User: The target is a SnoaL-like domain-containing protein from Bacteroidota.

Target sequence: MNINSKTRTVVIVILMLVSFTNQSMAQGAKMQVKTANDNRQVVDSFFSAMEEQKFEVIKEIFAENAVQLLPYAPEGFPNRLEGSEAIYKQFSGLNAYFGQMKFTREIFATEVPNFFFVKFKGDMEVKSGGNYKNDYLATFKLKNGKIIEYAEYFNPIVMAKTFGIKLN

Starting minibinder: SPEETKKKFRETQMPLNDLAWFLMFKHYEAKKNGDEKSAEIYSKRRIKVNKAYAKVDKLYEKFKEEVK

Here is the predicted structure of the unmutated complex.
């Protein structure tokens, strides 16, 4: 009926080590989920800020050295904006031309917690008359809870047709 | 610093970008009103502004290459 004291001690130490390792792995997984959820909310807040015309949020959620890419911009149109101030001024400047804006979006987390893929539709009232409706794909890359890269794939054919722009 | 220099080039481009947006919507308004002559003028002016914007990009890229 005597249990070997060394055997019992070794079993207890092994169980404690397994428990600590499992706790650390579980906390790491929870931090990744929380970080991904926090980052998704940053991405969503970009669209809400545009819809609510709260453009000061753009300065808060974009890193100072962030970039906006426009890979489908037609020839002769800018395809890159650099810096949170430039990005802010562009989006806040849209208020001169657009009234109510709606962005119906689907935000997809990827295997990379800081990288999101978004499908969205824009429906924007033009202050001088009419509406601009487009379909978009986008990617968001975040670092330290801020957007460092926003790649916007707007449909340039839809944009050109809406505004009567001749494409080459 | 390289970052500060880049920032200055990009800040110089923002008034050109703002002007291009304005001319694009002036073009749109003219087309809606059936004023095709004004629409063509606004479109040509916007294209020139966008070319100026792109020229600032080229100057920065040349400067960046020379500093390296």
């Amino acid at each position: 009926m005597n249990i070997n004291s060394k055997t019992r001690t070794v079993v207890i130490v092994i169980l404690m080590l397994v428990s600590f390792t499992n706790q650390s792995m579980a906390q790491g997984a929870k931090m990744q989920v929380k970080t991904a959820n926090d980052n998704r909310q940053v991405v969503d807040s970009f669209f809400s800020a545009m819809e609510e015309q709260k453009f000061e949020v753009i300065k808060e959620i974009f890193a100072e050295n962030a970039v906006q890419l426009l890979p489908y911009a037609p020839e002769g149109f800018p395809n890159r904006l650099e810096g949170s101030e430039a990005i802010y001024k562009q989006f806040s400047g849209l208020n001169a031309y657009f009234g109510q804006m709606k962005f119906t979006r689907e935000i997809f987390a990827t295997e990379v917690p800081n990288f999101f893929f978004v499908k969205f539709k824009g429906d924007m009232e033009v202050k001088s008359g009419g509406n601009y409706k487009n379909d978009y794909l986008a990617t968001f890359k975040l670092k330290n809870g801020k957007i460092i890269e926003y790649a916007e794939y707007f449909n340039p054919i839809v944009m050109a047709k809406t505004f009567g722009i001749k494409l080459n | 610093s390289p970052e500060e220099t880049k920032k200055k080039f990009r800040e110089t481009q923002m008034p050109l970008n703002d002007l291009a947006w304005f001319l694009m919507f002036k073009h749109y308004e003219a087309k809606k009103n059936g004023d095709e002559k004004s629409a063509e003028i606004y479109s040509k002016r916007r294209i020139k502004v966008n070319k100026a914007y792109a020229k600032v990009d080229k100057l920065y890229e040349k400067f960046k290459e020379e500093v390296k």

Model: All structures and binding outcomes here come from computation, not from experiment.

User: What does K58→R do in the binder's second helix?

Model: The mutant comes out level with the start in the prediction. Neither side chain keeps hold of the target, and the start remains the incumbent.

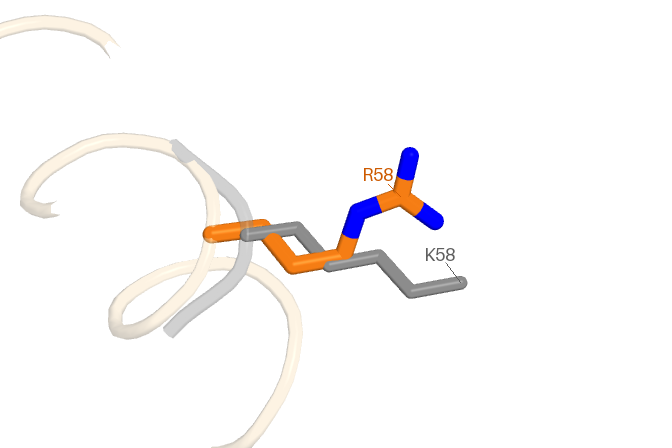
K58→R, with no target residue near enough to draw; close-ups show old side chains gray, new ones orange and target residues blue. The close-ups each come from a single predicted structure, whose polar contacts are dashed; only those that persist from model to model count as bonds in the text.

User: And M24→L + Y28→N, in the first helix?

Model: The pair underperforms badly in silico and is dropped. Binder Y28 lies against target V126 and F163 and hydrogen-bonds to the G129 backbone; the smaller asparagine reaches only F163. Leucine at 24 keeps target I165 but trades F163 for F77. Either substitution could be responsible.

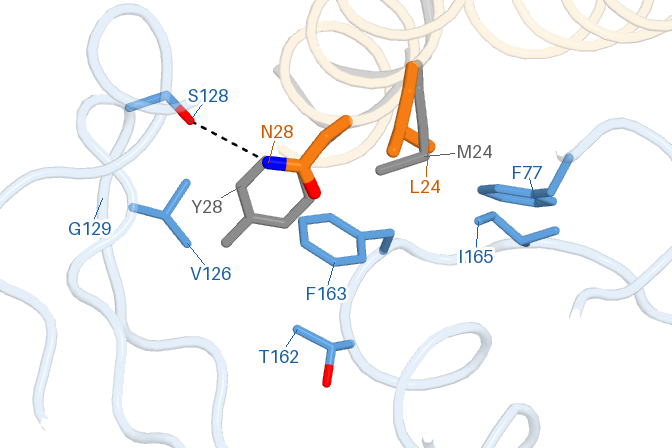
M24→L + Y28→N among target F77, V126, G129, F163 and I165.

User: What about F22→K + K58→R?

Model: This mutant comes out ahead in the prediction and becomes the incumbent, with both substitutions. K58→R alone made no difference, which points to position 22 in the first helix. Its backbone hydrogen bond to target Y97 persists, so lysine may simply suit a water-exposed spot better. Elsewhere, binder Y60 and E61 engage target E82 and R80.

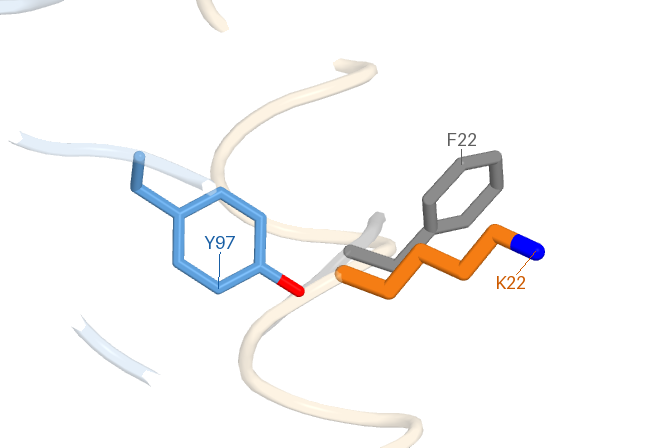
F22→K beside target Y97.

User: How does K22→Y + K31→N fare?

Model: It falls behind the incumbent in the prediction. The backbone bond to target Y97 survives, and position 31, further along the first helix, still only grazes the target around G164. Binder Y60 loses target E82, but the cost can't be assigned to either substitution.

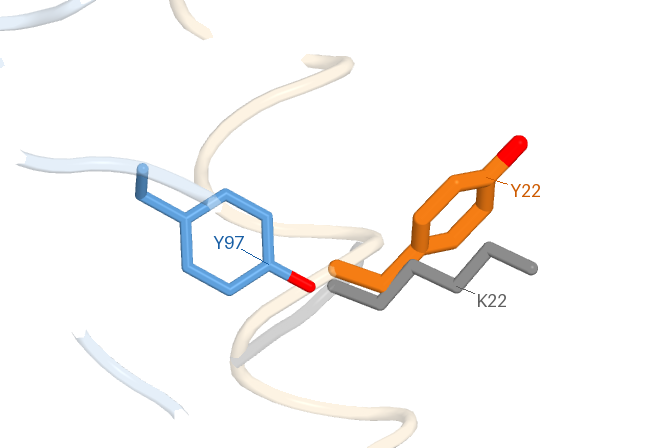
K22→Y beside target Y97.

User: A54→V, in the second helix?

Model: In silico it is a tie, so the incumbent stays. Alanine has no lasting contact, and valine merely brushes the target's G76–P78 loop, apparently too lightly to matter.

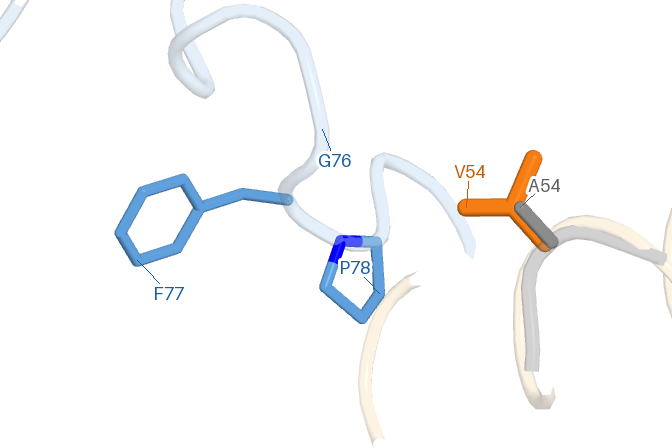
A54→V near target G76, F77 and P78.

User: What happens with K31→S?

Model: Serine underperforms in silico. Lysine's faint touch on target G164 disappears, and neighboring binder K32 shifts from target G129 to the S128 backbone. These small changes explain little, though serine's weaker preference for helices may contribute.

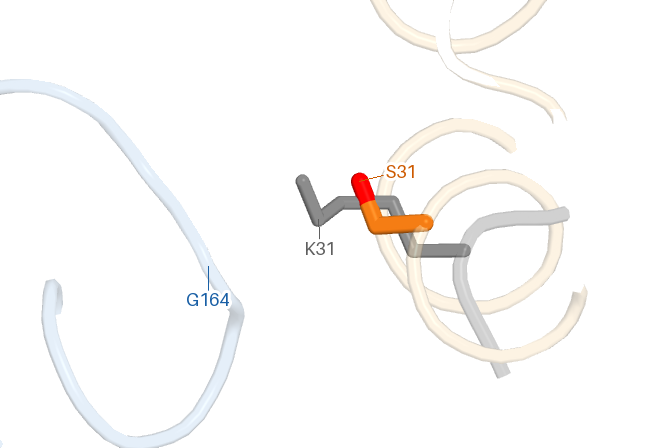
K31→S near target G164.

User: And N17→Q + R46→Y?

Model: The prediction puts this mutant behind. Binder N17, in the first helix, hydrogen-bonds to target Q90, whereas the longer glutamine rests on L81. In the second helix, tyrosine lies against target F77 just as arginine does. The lost bond is a plausible cause, but the substitutions aren't separated.

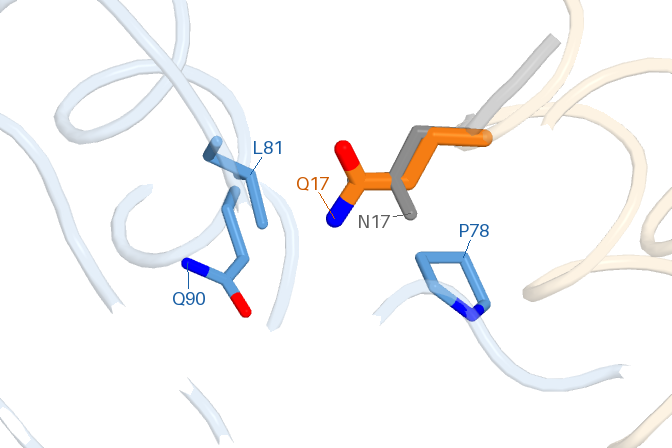
N17→Q with target P78, L81 and Q90.

User: What does Y53→F do in the second helix?

Model: It underperforms the incumbent in silico. The ring keeps target P78 and adds L81, but without the hydroxyl, the hydrogen bond to the target's R80 backbone goes. Binder N17 and Y60 lose hydrogen bonds too, suggesting that the hydroxyl helps seat this part of the binder.

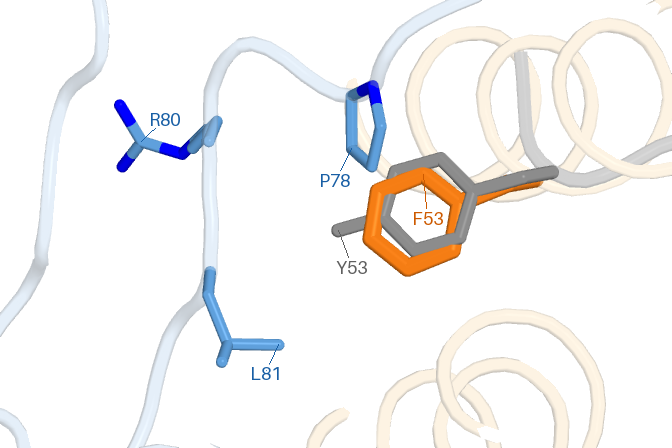
Y53→F against target P78, R80 and L81.

User: How about M24→L alone?

Model: It comes out about even in the prediction and isn't kept. Leucine preserves methionine's contact with target I165 and adds F77, so either hydrophobic residue seems to serve. Although the incumbent has since changed, this implicates Y28→N in the earlier pair's large drop.

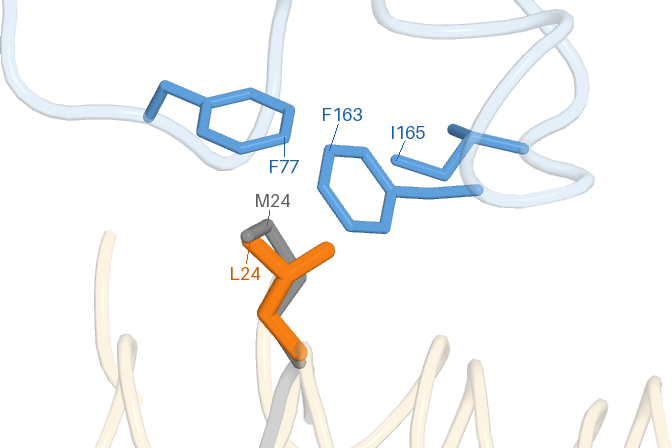
M24→L among target F77, F163 and I165.

User: And W21→M, in the first helix?

Model: Methionine outperforms tryptophan in silico, giving a new incumbent. Tryptophan leans on target L94 and Y97, and methionine keeps only Y97. However, binder M24 now reaches target M159, and binder H27 settles against target F163. A slimmer, flexible side chain may let the helix fit better.

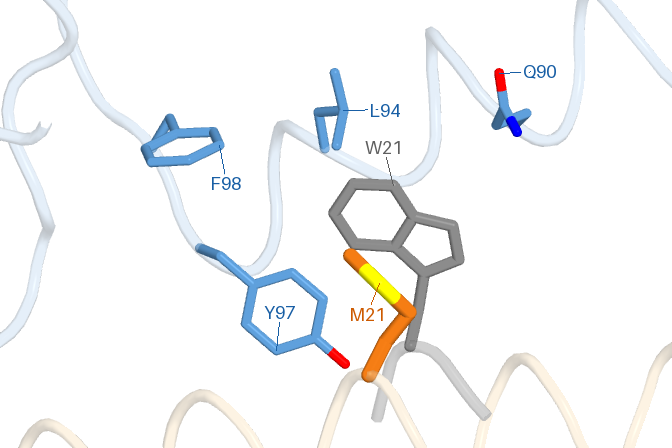
W21→M with target Q90, L94, Y97 and F98.

User: What about K6→R + A54→E?

Model: Together they come out behind in the prediction. Binder K6, early in the first helix, forms a salt bridge with target E82, while arginine only skims N65. Glutamate at 54 loses alanine's light touch on target E75 and G76, possibly through repulsion from E75. Either change could account for the result.

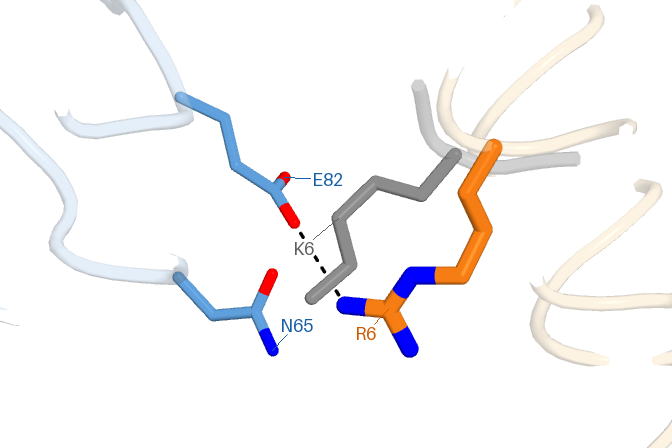
K6→R with target N65 and E82, the old binder overlaid on the new pose.

User: N50→Q, in the second helix?

Model: Glutamine comes out ahead in the prediction and is carried forward. It still rests on target G76 and F77, but gives up asparagine's hydrogen bond to the G76 backbone. The contacts don't readily explain the gain; glutamine's greater helix propensity might.

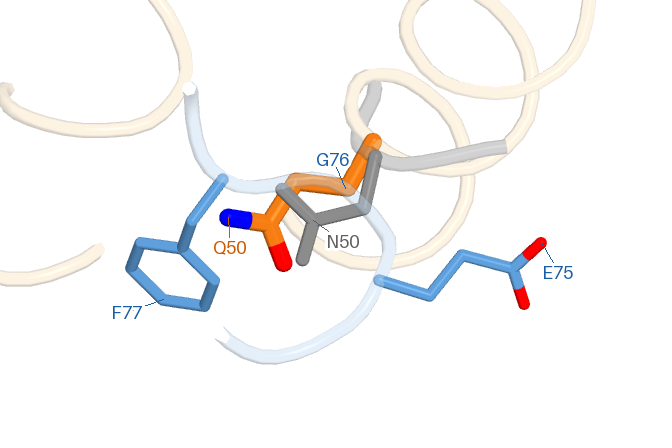
N50→Q beside target E75, G76 and F77.

User: How does K22→L compare?

Model: Leucine underperforms in silico. It keeps the backbone bond to target Y97 and even adds side-chain contact there, but binder H27 loses its bond to the target's F163 backbone, and binder Y53 leaves target G76 and F77. Designs with phenylalanine or tyrosine here also trail lysine, consistent with a preference for a flexible, charged residue.

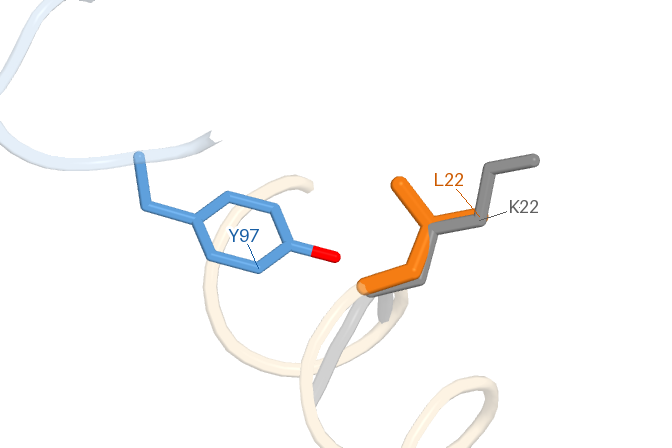
K22→L beside target Y97.

User: And H27→Q + A54→R?

Model: This pair lands behind the incumbent in the prediction. In the first helix, glutamine moves histidine's hydrogen bond from the target's F163 backbone to that of G164. Arginine forms a salt bridge with target E75, but binder R58 loses its own, so the bridge only changes hands. Neither substitution can be blamed alone.

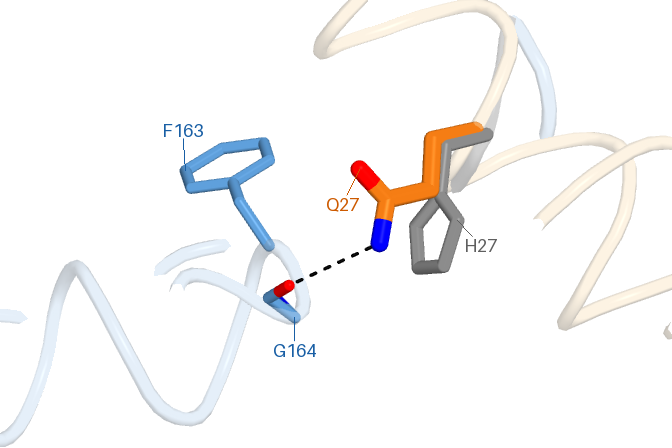
H27→Q near target F163 and G164.

User: What does N17→E do?

Model: It underperforms by a wide margin in silico. Both residues sit against target P78, but binder M24 loses target I165 and binder H27 loses its bond to the target's F163 backbone. A negative charge beside nonpolar proline, with no partner to offset it, may be costly.

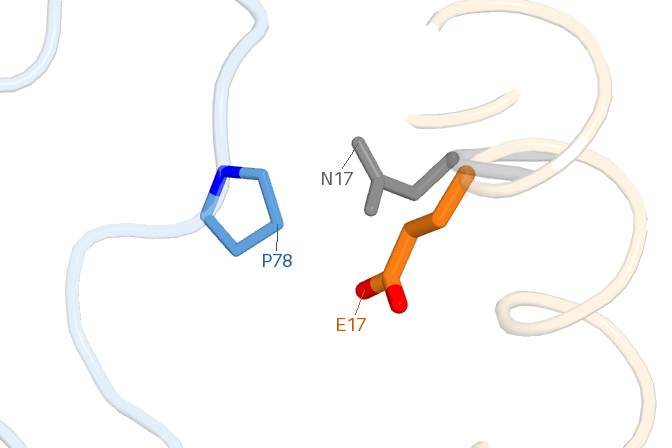
N17→E against target P78.

User: And F25→N, in the first helix?

Model: The mutant comes out far behind in the prediction. Phenylalanine nestles among target Y97, F98, V126 and F163, while small, polar asparagine touches only Y97. That probably leaves this hydrophobic patch poorly filled.

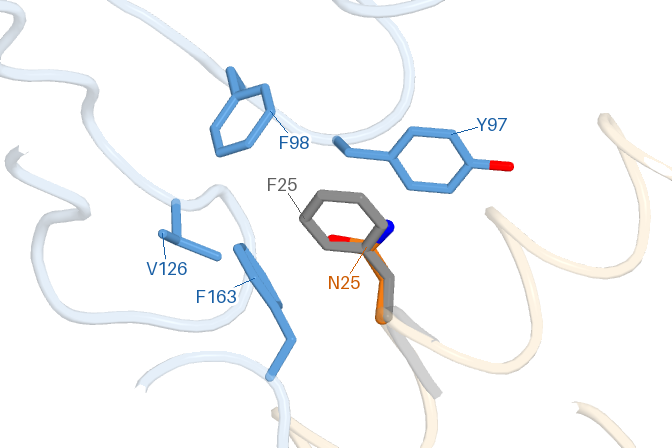
F25→N among target Y97, F98, V126 and F163.

User: What about S43→Q, in the second helix?

Model: The two are roughly level in silico, and the incumbent stays. Serine and glutamine both just graze target G164, so this position seems peripheral.

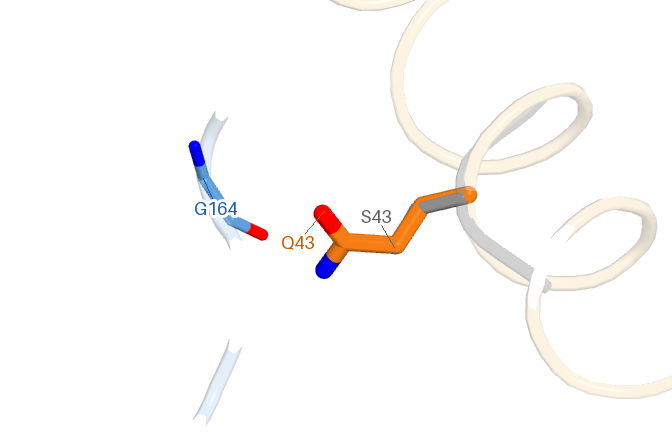
S43→Q near target G164.

User: Which design is best overall, and what does this target want?

Model: The best carries W21→M + F22→K + N50→Q + K58→R. It comes out far ahead of the start in the prediction, with a confidently modelled interface.

Final sequence: SPEETKKKFRETQMPLNDLAMKLMFKHYEAKKNGDEKSAEIYSKRRIKVQKAYAKVDRLYEKFKEEVK

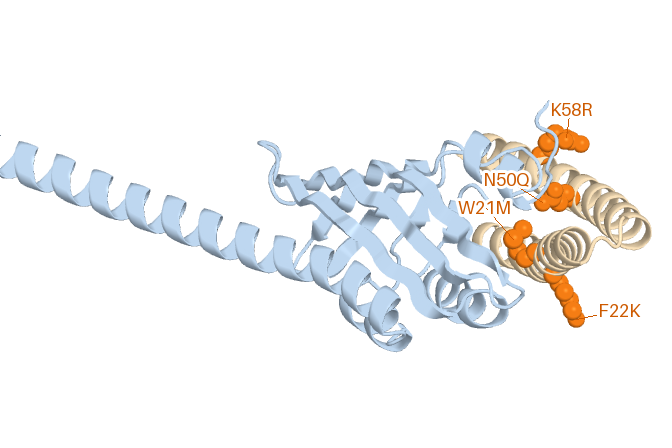
The final complex, with the target pale blue, the binder pale orange and side chains that differ from the start as orange spheres.

The predictions favor large aromatics on the binder's first helix: F25 filling the target's Y97, F98, V126 and F163 patch, and probably Y28 covering V126 and F163 while bonding to the G129 backbone. Beside them, flexible M21 and methionine or leucine at 24 meet target F77. Lysine is preferred at 22 and 31, and neutral asparagine at 17.

On the second helix, they favor Q50 and Y53 against the target's G76–P78 loop. Tyrosine is preferred over phenylalanine, although its bond to target R80 is absent from the final model. Binder R58 pairs with target E75 there, though its own benefit is unproven.

The predictions argue against small polar replacements for the central aromatics, glutamate at 17, tryptophan at 21, hydrophobic residues at 22 and serine at 31.